User: The target is a GST C-terminal domain-containing protein from Mesangiospermae.

Target sequence: MQKYIAEKVNPDEQYVWARNHIRKGLEALEKLLHDYAGKYATGDEVYLADCFIAPQLYGAIKRFSLDMTPYPLLSRLNEAYNQLPAFVDSAPENQPDTPV

Starting minibinder: MSEEELLEKLSSDEEIELLNKILPLVDLMEEIYIVIDEEEFESTMKQKEKSFKKLKKENNSKDLEIGYQLFLMRYKKIRKERKKRKKKKKKKK

Predicted starting complex, target first:
């Protein structure tokens, strides 16, 4: 029945459903990373976990407009990722001229 | 090769264990990618691929190459599920 509900939902209800799904994931991820994070998700260097986490944070904030207030650790990680060219340059809105 | 077999090739047992905890949570959040429209899905996957490629190129790391292969497997799996749902949606009528 869950798959039927997802397929029958109009765009507004699908958006609410998606935001709730993402919130569940963010809540669990916030708790998990409390024991591992340094500057980034698994320490002080960008690694594999960050590659999977950074795009999820971008989606949550930019595509689904989620309030990140409940997730202070993930918010800090997102700010750190926003200083990294690999994550910044891949975003659609960051395709401007060559920086000086 | 399976995702588990690919993960076991990583250089650190701690990273294998952590990714096994993180990836199910990423899966939960990525369930929305099965149902969003095609343009949003492709834009999201291209963004993820670009960031992975850039990190892989900049770091010259075996582990990041393994991670990129894992990303490709997961993207392919999601695309396959999208096709199945489109077929099922047509049959519900």
């Amino acid at each position: 029945m869950q798959k039927y509900i997802a397929e029958k939902v109009n765009p507004d209800e699908q958006y609410v459903w998606a935001r709730n799904h993402i919130r569940k994931g963010l809540e669990a991820l916030e708790k998990l990373l409390h024991d591992y994070a340094g500057k980034y998700a698994t320490g002080d260097e960008v690694y594999l976990a960050d590659c999977f986490i950074a795009p999820q944070l971008y989606g949550a904030i930019k595509r689904f407009s989620l309030d990140m207030t409940p997730y202070p650790l993930l918010s800090r990680l997102n700010e750190a990722y926003n200083q990294l060219p690999a994550f910044v340059d891949s975003a659609p809105e960051n395709q401007p001229d060559t920086p000086v | 090769m399976s995702e588990e077999e690919l993960l076991e090739k990583l250089s650190s047992d701690e990273e294998i264990e952590l990714l096994n905890k993180i990836l199910p949570l990423v899966d939960l959040m990525e369930e929305i990618y099965i149902v969003i429209d095609e343009e949003e899905f492709e834009s999201t996957m291209k963004q993820k691929e670009k960031s992975f490629k850039k990190l892989k190129k900049e770091n010259n790391s075996k582990d990041l190459e393994i991670g990129y292969q894992l990303f490709l497997m997961r993207y392919k799996k999601i695309r396959k599920e999208r096709k199945k749902r489109k077929k099922k949606k047509k049959k519900k009528k």

All structures and binding changes here are computed predictions, with no confirmation by measurement.

Binder Glu40 only grazes target Arg63. How does p.Glu40Met change affinity?

Advisor: Probably leaves it about unchanged. Met40 rests against target Phe64, while binder Arg85 loses its salt bridge to target Glu7, so gains and losses may cancel. The starting design remains the parent sequence, the best so far and the basis for the next variant.

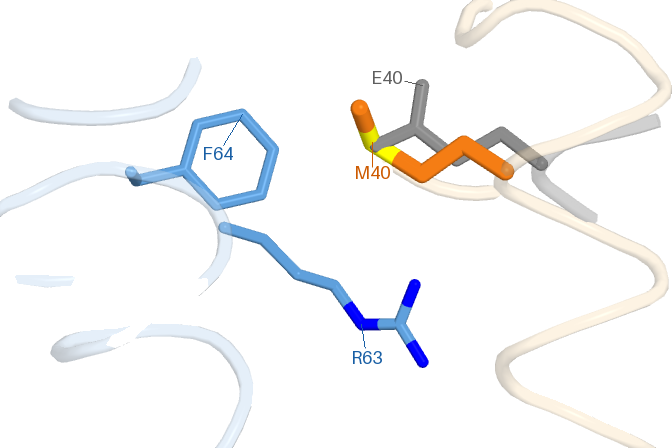
Binder p.Glu40Met beside target Arg63 and Phe64, with the old side chain gray, the new one orange and target residues blue. Only one of the repeated predictions is pictured each time, with dashes for its possible hydrogen bonds; the text goes by what most predictions agree on, which may be fewer bonds.

User: Binder Leu10 contacts target Leu48, binder Glu30 hydrogen-bonds to target Gln56, and binder Gly67 skims target Leu48 and Phe52. In the model, do p.Leu10His, p.Glu30Gln and p.Gly67Ser together tighten or loosen the complex?

Advisor: They are predicted to loosen it greatly, and the variant is dropped. The binder cannot be placed reliably, so its new contacts are unknown and no single substitution can be blamed.

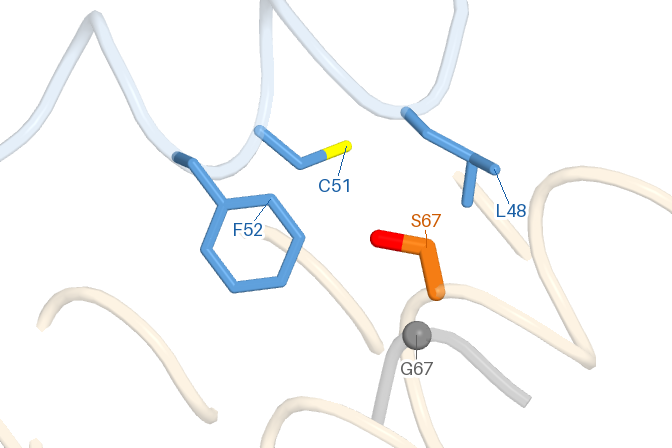
Binder p.Gly67Ser with target Leu48, Cys51 and Phe52.

User: Binder Leu19 lies against target Leu48 and Ala49, binder Glu31 hydrogen-bonds to target His21, and binder Lys50 touches target Ser90. Would p.Leu19Trp, p.Glu31Ser and p.Lys50Thr be a gain or a loss?

Advisor: Neither one, by prediction, so the parent sequence stays. Trp19 also reaches target Phe52, but binder Leu23 loses that contact, suggesting that the larger ring merely takes over a neighbour's job. Ser31 gives up the hydrogen bond, and Thr50 still meets target Ser90.

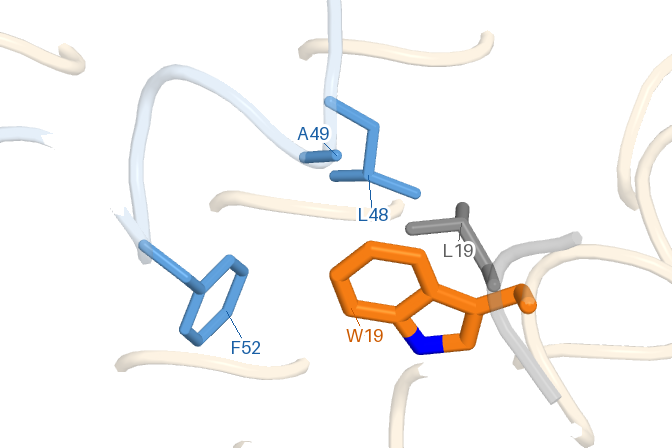
Binder p.Leu19Trp with target Leu48, Ala49 and Phe52.

User: Binder Ser43 brushes target Arg63 and Pro92. Briefly: p.Ser43Asp and binding?

Advisor: Essentially no predicted effect, and it is not kept. Asp43 remains at the fringe of target Arg63 without forming a salt bridge, so its charge apparently adds little.

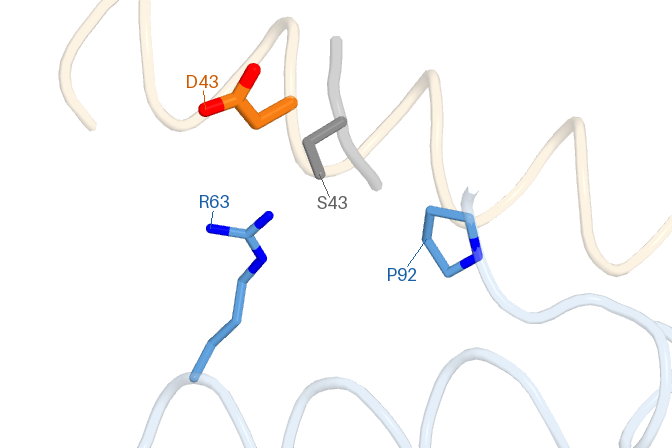
Binder p.Ser43Asp with target Arg63 and Pro92.

User: Binder Glu15 touches target Tyr47, binder Leu18 touches target Tyr36 and Thr42, and binder Leu55 sits against target Val46, Ala86 and Phe87. What happens to binding with p.Glu15Arg, p.Leu18Lys and p.Leu55Trp?

Advisor: It likely goes up, and this variant becomes the parent sequence. Arg15 adds contact with target Thr42 and a salt bridge to target Glu45, while Lys18 keeps the leucine's partners. Trp55 spreads across target Val46, Asp50, Cys51, Ala54 and Ala86. Complementary charge and fuller packing could both help, though their shares cannot be separated.

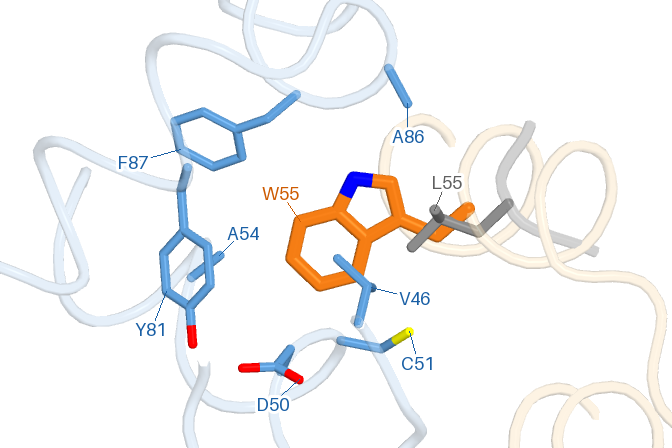
Binder p.Leu55Trp with target Val46, Asp50, Cys51, Ala54, Tyr81, Ala86 and Phe87.

User: Binder Glu38, in the third helix, has no lasting contact with the target. Summarise the binding consequence of p.Glu38Pro.

Advisor: Reduced binding is predicted, so it is set aside. Pro38 makes no lasting contact either, but binder Ile32 loses target Phe64 and binder Ser43 loses its hydrogen bond to target Arg63. Proline restricts the backbone and may shift how the neighbouring helices meet the target.

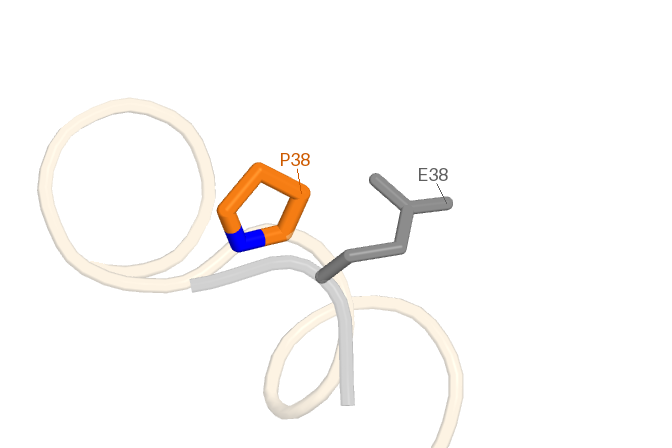
Binder p.Glu38Pro, with no target residue near enough to draw.

User: Binder Arg15 pairs with target Glu45, binder Trp55 covers the patch around target Cys51, and binder Asp63 hydrogen-bonds to target Tyr47. How do p.Arg15Glu, p.Trp55Arg and p.Asp63Ile change affinity?

Advisor: They probably lower it sharply, and the parent sequence stands. Glu15 hydrogen-bonds to target Thr42 but loses the salt bridge, and Arg55 contacts only target Phe87. Ile63 touches target Tyr47 and Leu48 without a hydrogen bond. Lost charge pairing and lost aromatic packing are both plausible causes.

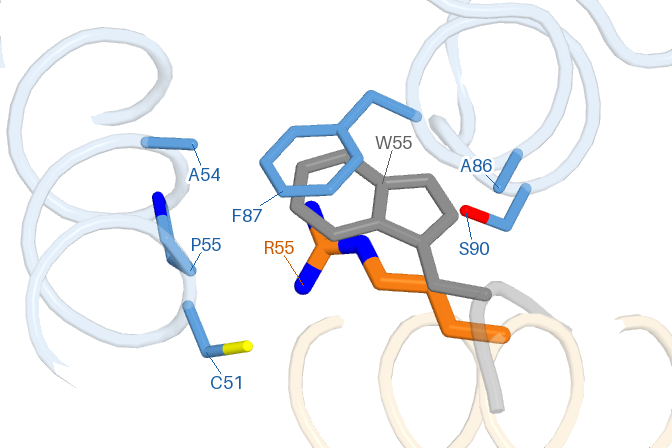
Binder p.Trp55Arg, with the old binder overlaid on the new pose, beside target Cys51, Ala54, Pro55, Ala86, Phe87 and Ser90.

User: Binder Lys18 lies along target Tyr36 and Thr42, binder Glu31 now only skims target Trp17 and His21, and binder Phe71 contacts target Phe52. Do p.Lys18Arg, p.Glu31Gln and p.Phe71Met tighten or loosen the complex?

Advisor: Neither; the modelled binding is much the same, and none is retained. Arg18 hydrogen-bonds to the backbone of target Tyr36 and Thr42, Gln31 stays peripheral, and Met71 keeps the phenylalanine's partner. Losses elsewhere, including binder Ser51's hydrogen bond to target Ser90, may offset the new bonds.

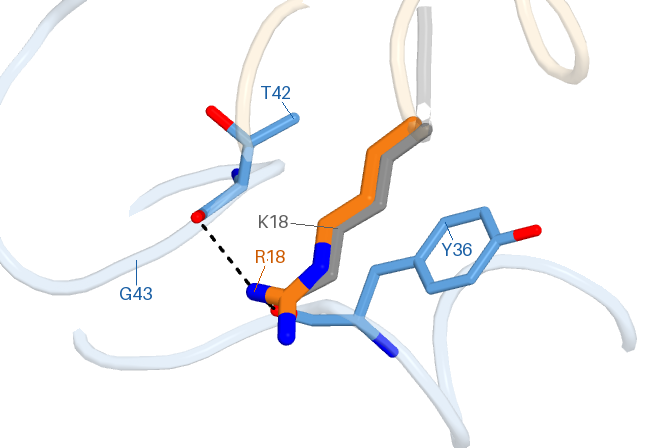
Binder p.Lys18Arg with target Tyr36, Thr42 and Gly43.

User: Binder Ile32 nestles among target Trp17, Ala18, Ile22 and Phe64, binder Lys48 touches target Pro55, and binder Trp55 lies by target Val46 and Cys51. Would p.Ile32Ala, p.Lys48Thr and p.Trp55Tyr be a gain or a loss?

Advisor: Neither is expected, so the parent sequence is unchanged. Ala32 keeps only target Ala18 and Ile22, and Thr48 still touches target Pro55. Tyr55 contacts target Val46, Tyr47 and Cys51 and hydrogen-bonds to the Val46 backbone. Another aromatic ring seems acceptable here, and its bond may compensate for the smaller Ala32.

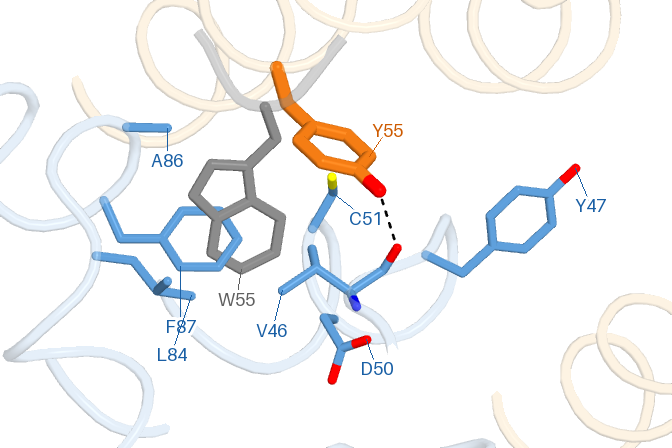
Binder p.Trp55Tyr with target Val46, Tyr47, Asp50, Cys51, Leu84, Ala86 and Phe87.

User: Binder Leu28 touches target Lys24, while binder Tyr33 and Lys50 hydrogen-bond to target Gln56 and Gln95 respectively. Briefly: p.Leu28Phe, p.Tyr33Phe and p.Lys50Tyr, and binding?

Advisor: They are predicted to impair it and are discarded. Phe28 meets target His21 and Gly25, Phe33 meets target Ile22 and Phe64, and Tyr50 lies over target Asp89, Ser90, Gln95 and Pro96. The hydrogen bonds to both glutamines vanish, and the extra packing apparently fails to replace them.

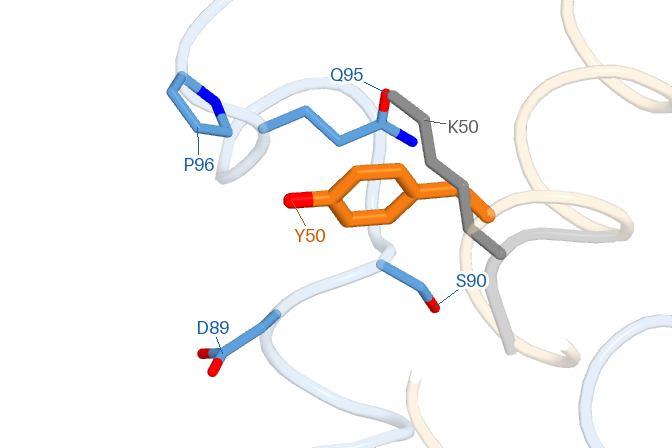
Binder p.Lys50Tyr with target Asp89, Ser90, Gln95 and Pro96.

User: Binder Leu10 contacts target Leu48, binder Ile32 occupies the patch by target Trp17 and Phe64, and binder Leu70 grazes target Phe52. What happens to binding with p.Leu10Ile, p.Ile32Asn and p.Leu70Phe?

Advisor: It likely falls steeply, so the parent sequence stays. Ile10 only skims target Tyr47 and Leu48, Asn32 contacts just target His21, and Phe70 has no stable partner. Since the variant with Ala32 holds its ground, a polar amide may suit this greasy patch less than a small side chain does, although the other substitutions could also be responsible.

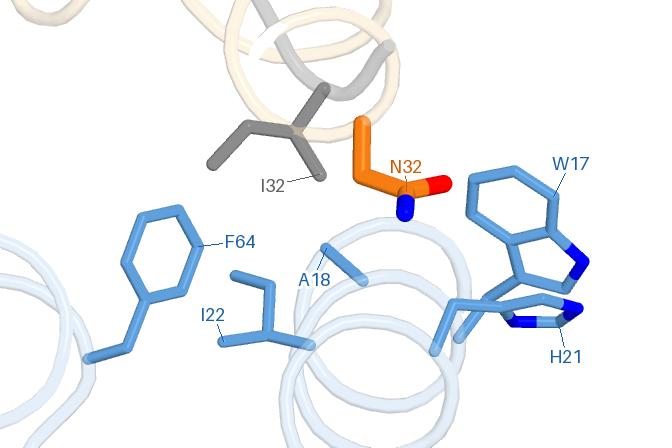
Binder p.Ile32Asn with target Trp17, Ala18, His21, Ile22 and Phe64.

User: Binder Lys50 hydrogen-bonds to target Gln95. Summarise the binding consequence of p.Lys50Arg.

Advisor: Enhanced binding is predicted, making this the parent sequence. Arg50 keeps the bond to target Gln95, adds one to the backbone of target Ser90, and rests against both. Its branched guanidinium group probably bridges these polar partners better than lysine's single amine.

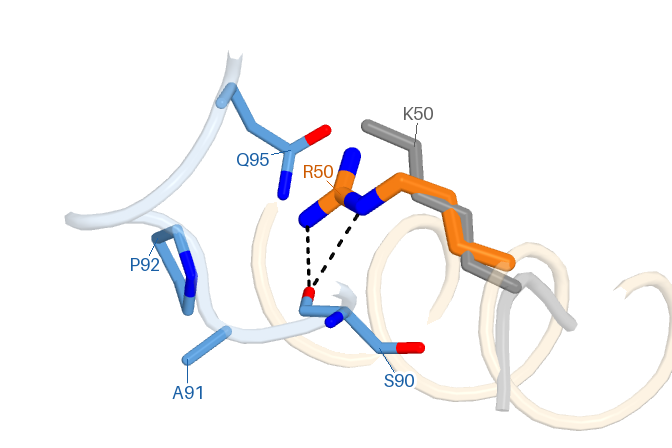
Binder p.Lys50Arg with target Ser90, Ala91, Pro92 and Gln95.

User: Binder Lys18 contacts target Tyr36 and Thr42, binder Lys48 touches target Pro55 and hydrogen-bonds to target Gln56, and binder Arg50 bridges target Ser90 and Gln95. How do p.Lys18Glu, p.Lys48Glu and p.Arg50Ser change affinity?

Advisor: They probably lower it, and none is carried forward. Glu18 keeps its partners, but Glu48 loses the hydrogen bond. Ser50 bonds to target Ser90 yet falls short of target Gln95. Lost reach may matter, as may the removal of positive charge facing acidic stretches of the target.

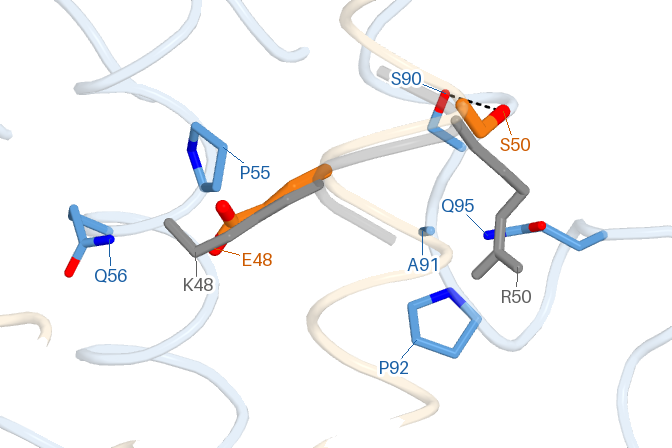
Binder p.Arg50Ser and p.Lys48Glu with target Pro55, Gln56, Ser90, Ala91, Pro92 and Gln95.

User: Binder Thr44 hydrogen-bonds to target Arg63, and the backbone of binder Ser51 bonds to target Ser90. Do p.Thr44Ile and p.Ser51Val tighten or loosen the complex?

Advisor: They tighten the modelled complex, and both enter the parent sequence. Ile44 leans on target Arg63, which gains a hydrogen bond from the backbone of binder Ser43. Val51 keeps its backbone bond and adds contact with target Cys51 and Phe87. The pair seems to gain nonpolar packing at little polar cost, though neither is tested alone.

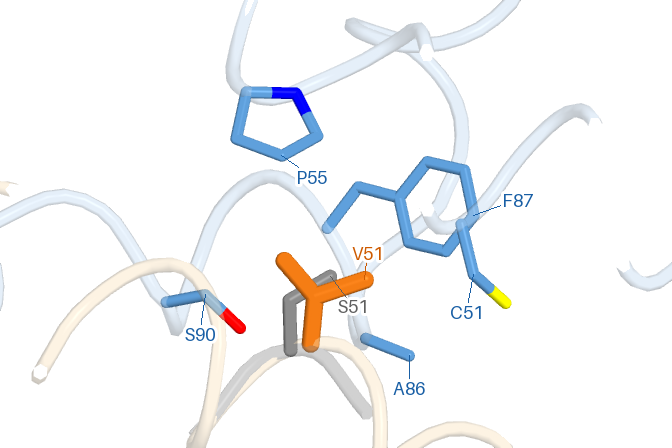
Binder p.Ser51Val with target Cys51, Pro55, Ala86, Phe87 and Ser90.

User: Binder Lys21 contacts target Leu32 and Tyr36, binder Ile22 fits among target Leu29, Leu33, Tyr36 and Ile53, and binder Glu58 brushes target Ala86. Would p.Lys21Arg, p.Ile22Phe and p.Glu58Lys be a gain or a loss?

Advisor: A predicted loss, leaving the parent sequence in place. Arg21 hydrogen-bonds to target Tyr36, Phe22 additionally reaches target Leu32, Ala41 and Thr42, and Lys58 stays marginal. Binder Lys18 loses its bond to the target Tyr36 backbone. The ring may crowd a site that isoleucine already fills, so more contact need not mean a better fit.

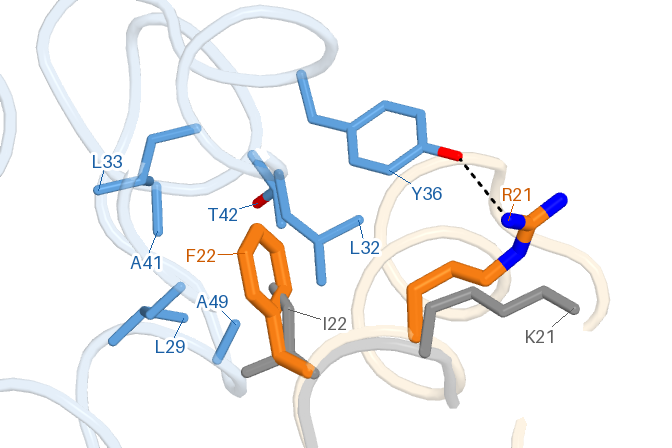
Binder p.Ile22Phe and p.Lys21Arg with target Leu29, Leu32, Leu33, Tyr36, Ala41, Thr42 and Ala49.

User: Binder Val26 rests against target Gln56, which binder Glu30 just grazes. Briefly: p.Val26Ile and p.Glu30Asp, and binding?

Advisor: They are expected to impair it severely and are not kept. Ile26 adds target Ile53, and Asp30 hydrogen-bonds to target Gln56. Farther along the helix, however, binder Ile16 loses target Leu48 and binder Lys18 loses its bonds to the backbone of target Tyr36 and Thr42. The local gains may come with a shift of the whole helix.

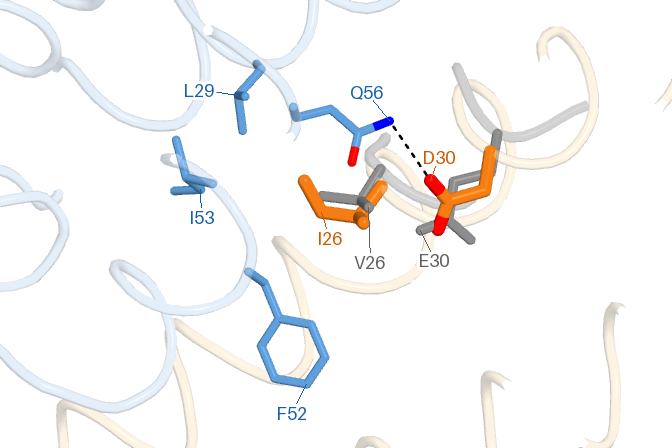
Binder p.Val26Ile and p.Glu30Asp with target Leu29, Phe52, Ile53 and Gln56.

User: Binder Glu40 skims target Arg63, binder Lys48 touches target Pro55, and binder Phe52 sits against target Leu48, Cys51 and Phe52. What happens to binding with p.Glu40Ala, p.Lys48Thr and p.Phe52Tyr?

Advisor: It likely drops a long way, and the variant is abandoned. Each new residue keeps the same partners, so the contacts explain little. Thr48 and a different change at position 40 appear in earlier neutral variants, which casts suspicion on Tyr52. Its hydroxyl may be costly to bury in a hydrophobic site.

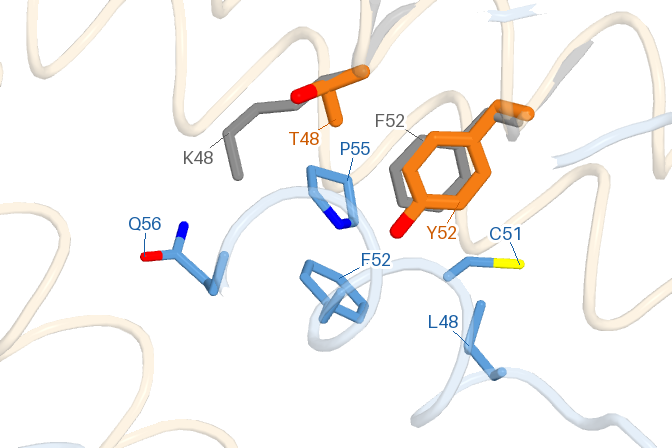
Binder p.Phe52Tyr and p.Lys48Thr with target Leu48, Cys51, Phe52, Pro55 and Gln56.

User: Binder Glu31 hydrogen-bonds to target His21 in this parent sequence, and binder Lys54 contacts target Ala86 and Asp89. Summarise the binding consequence of p.Glu31Leu with p.Lys54Thr.

Advisor: Reduced binding is predicted, so neither is adopted. Leu31 touches target His21 without a hydrogen bond, Thr54 loses target Asp89, and binder Val51 loses its backbone bond to target Ser90. Variants with serine or glutamine at position 31 fare about as well as their parent sequences, so leucine's greasiness or the loss of lysine beside an acid may be the problem.

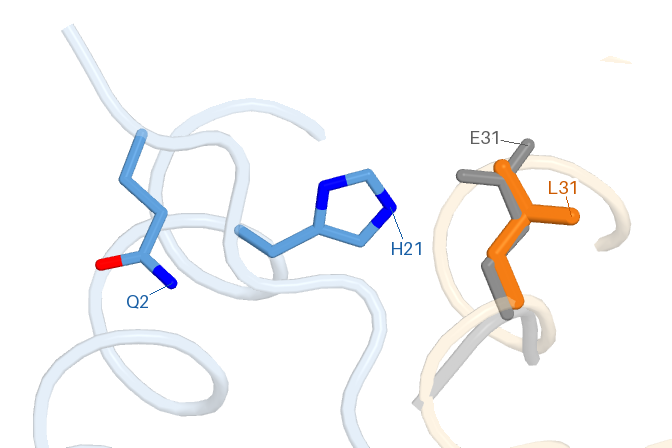
Binder p.Glu31Leu with target Gln2 and His21.

User: Binder Leu70 contacts target Phe52. How does p.Leu70Met change affinity?

Advisor: Probably lowers it greatly, and the parent sequence is retained. Met70 makes no lasting target contact, binder Ile16 loses target Leu48, and binder Lys18 loses its bonds to the target backbone. Leucine's branched shape may help brace the binder's helices, which would also fit the poor showing of the variant with Phe70.

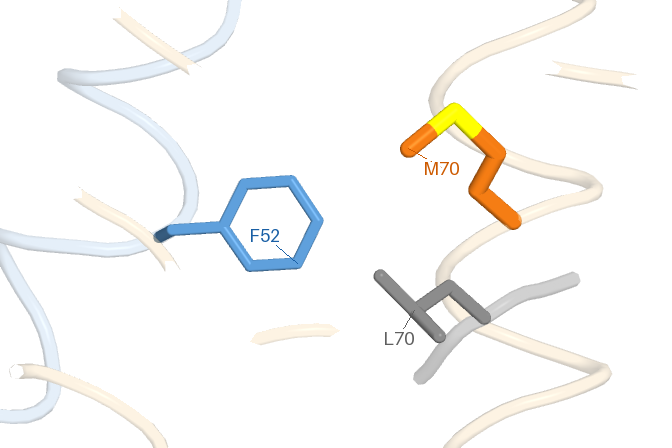
Binder p.Leu70Met with target Phe52.

User: Which design is best overall, and what does this target want from a binder?

Advisor: The best carries p.Glu15Arg, p.Leu18Lys, p.Thr44Ile, p.Lys50Arg, p.Ser51Val and p.Leu55Trp. It is predicted to bind far better than the starting design, with a confidently modelled interface.

Final sequence: MSEEELLEKLSSDERIEKLNKILPLVDLMEEIYIVIDEEEFESIMKQKERVFKKWKKENNSKDLEIGYQLFLMRYKKIRKERKKRKKKKKKKK

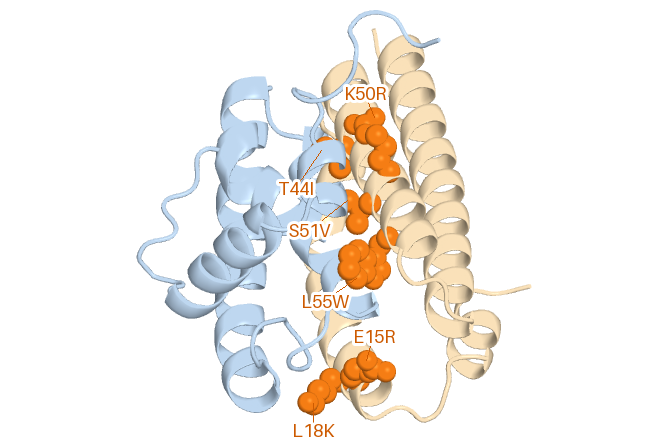
The whole final complex, with the target pale blue, the binder pale orange and side chains that differ from the start as orange spheres.

The predictions favor a closely fitted hydrophobic centre. Binder Leu19, Leu23, Phe52 and Leu70 surround target Phe52, while binder Ile22 and Leu25 cover target Leu29. Binder Met29 and Ile32 extend the packing toward target Ile22 and Phe64. Beside target Cys51, binder position 51 suits a compact nonpolar residue and position 55 an aromatic ring.

At the edges, they favor long, basic side chains: binder Arg15 for target Glu45, Lys18 for the backbone of target Tyr36 and Thr42, Arg50 for target Ser90 and Gln95, and Lys54 beside target Asp89. Binder Tyr33 and Asp63 supply hydrogen bonds to target Gln56 and Tyr47, and binder Ile44 lies against target Arg63.

The clearest things to avoid, each tested alone, are proline at binder position 38 and methionine at 70. Combined substitutions also argue, less directly, against polar groups at binder positions 32 and 52, arginine at 55, extra bulk at 22 and 26, and acids at 15, 18 and 48. In these models, a new contact tends to pay off only when the rest of the interface stays seated.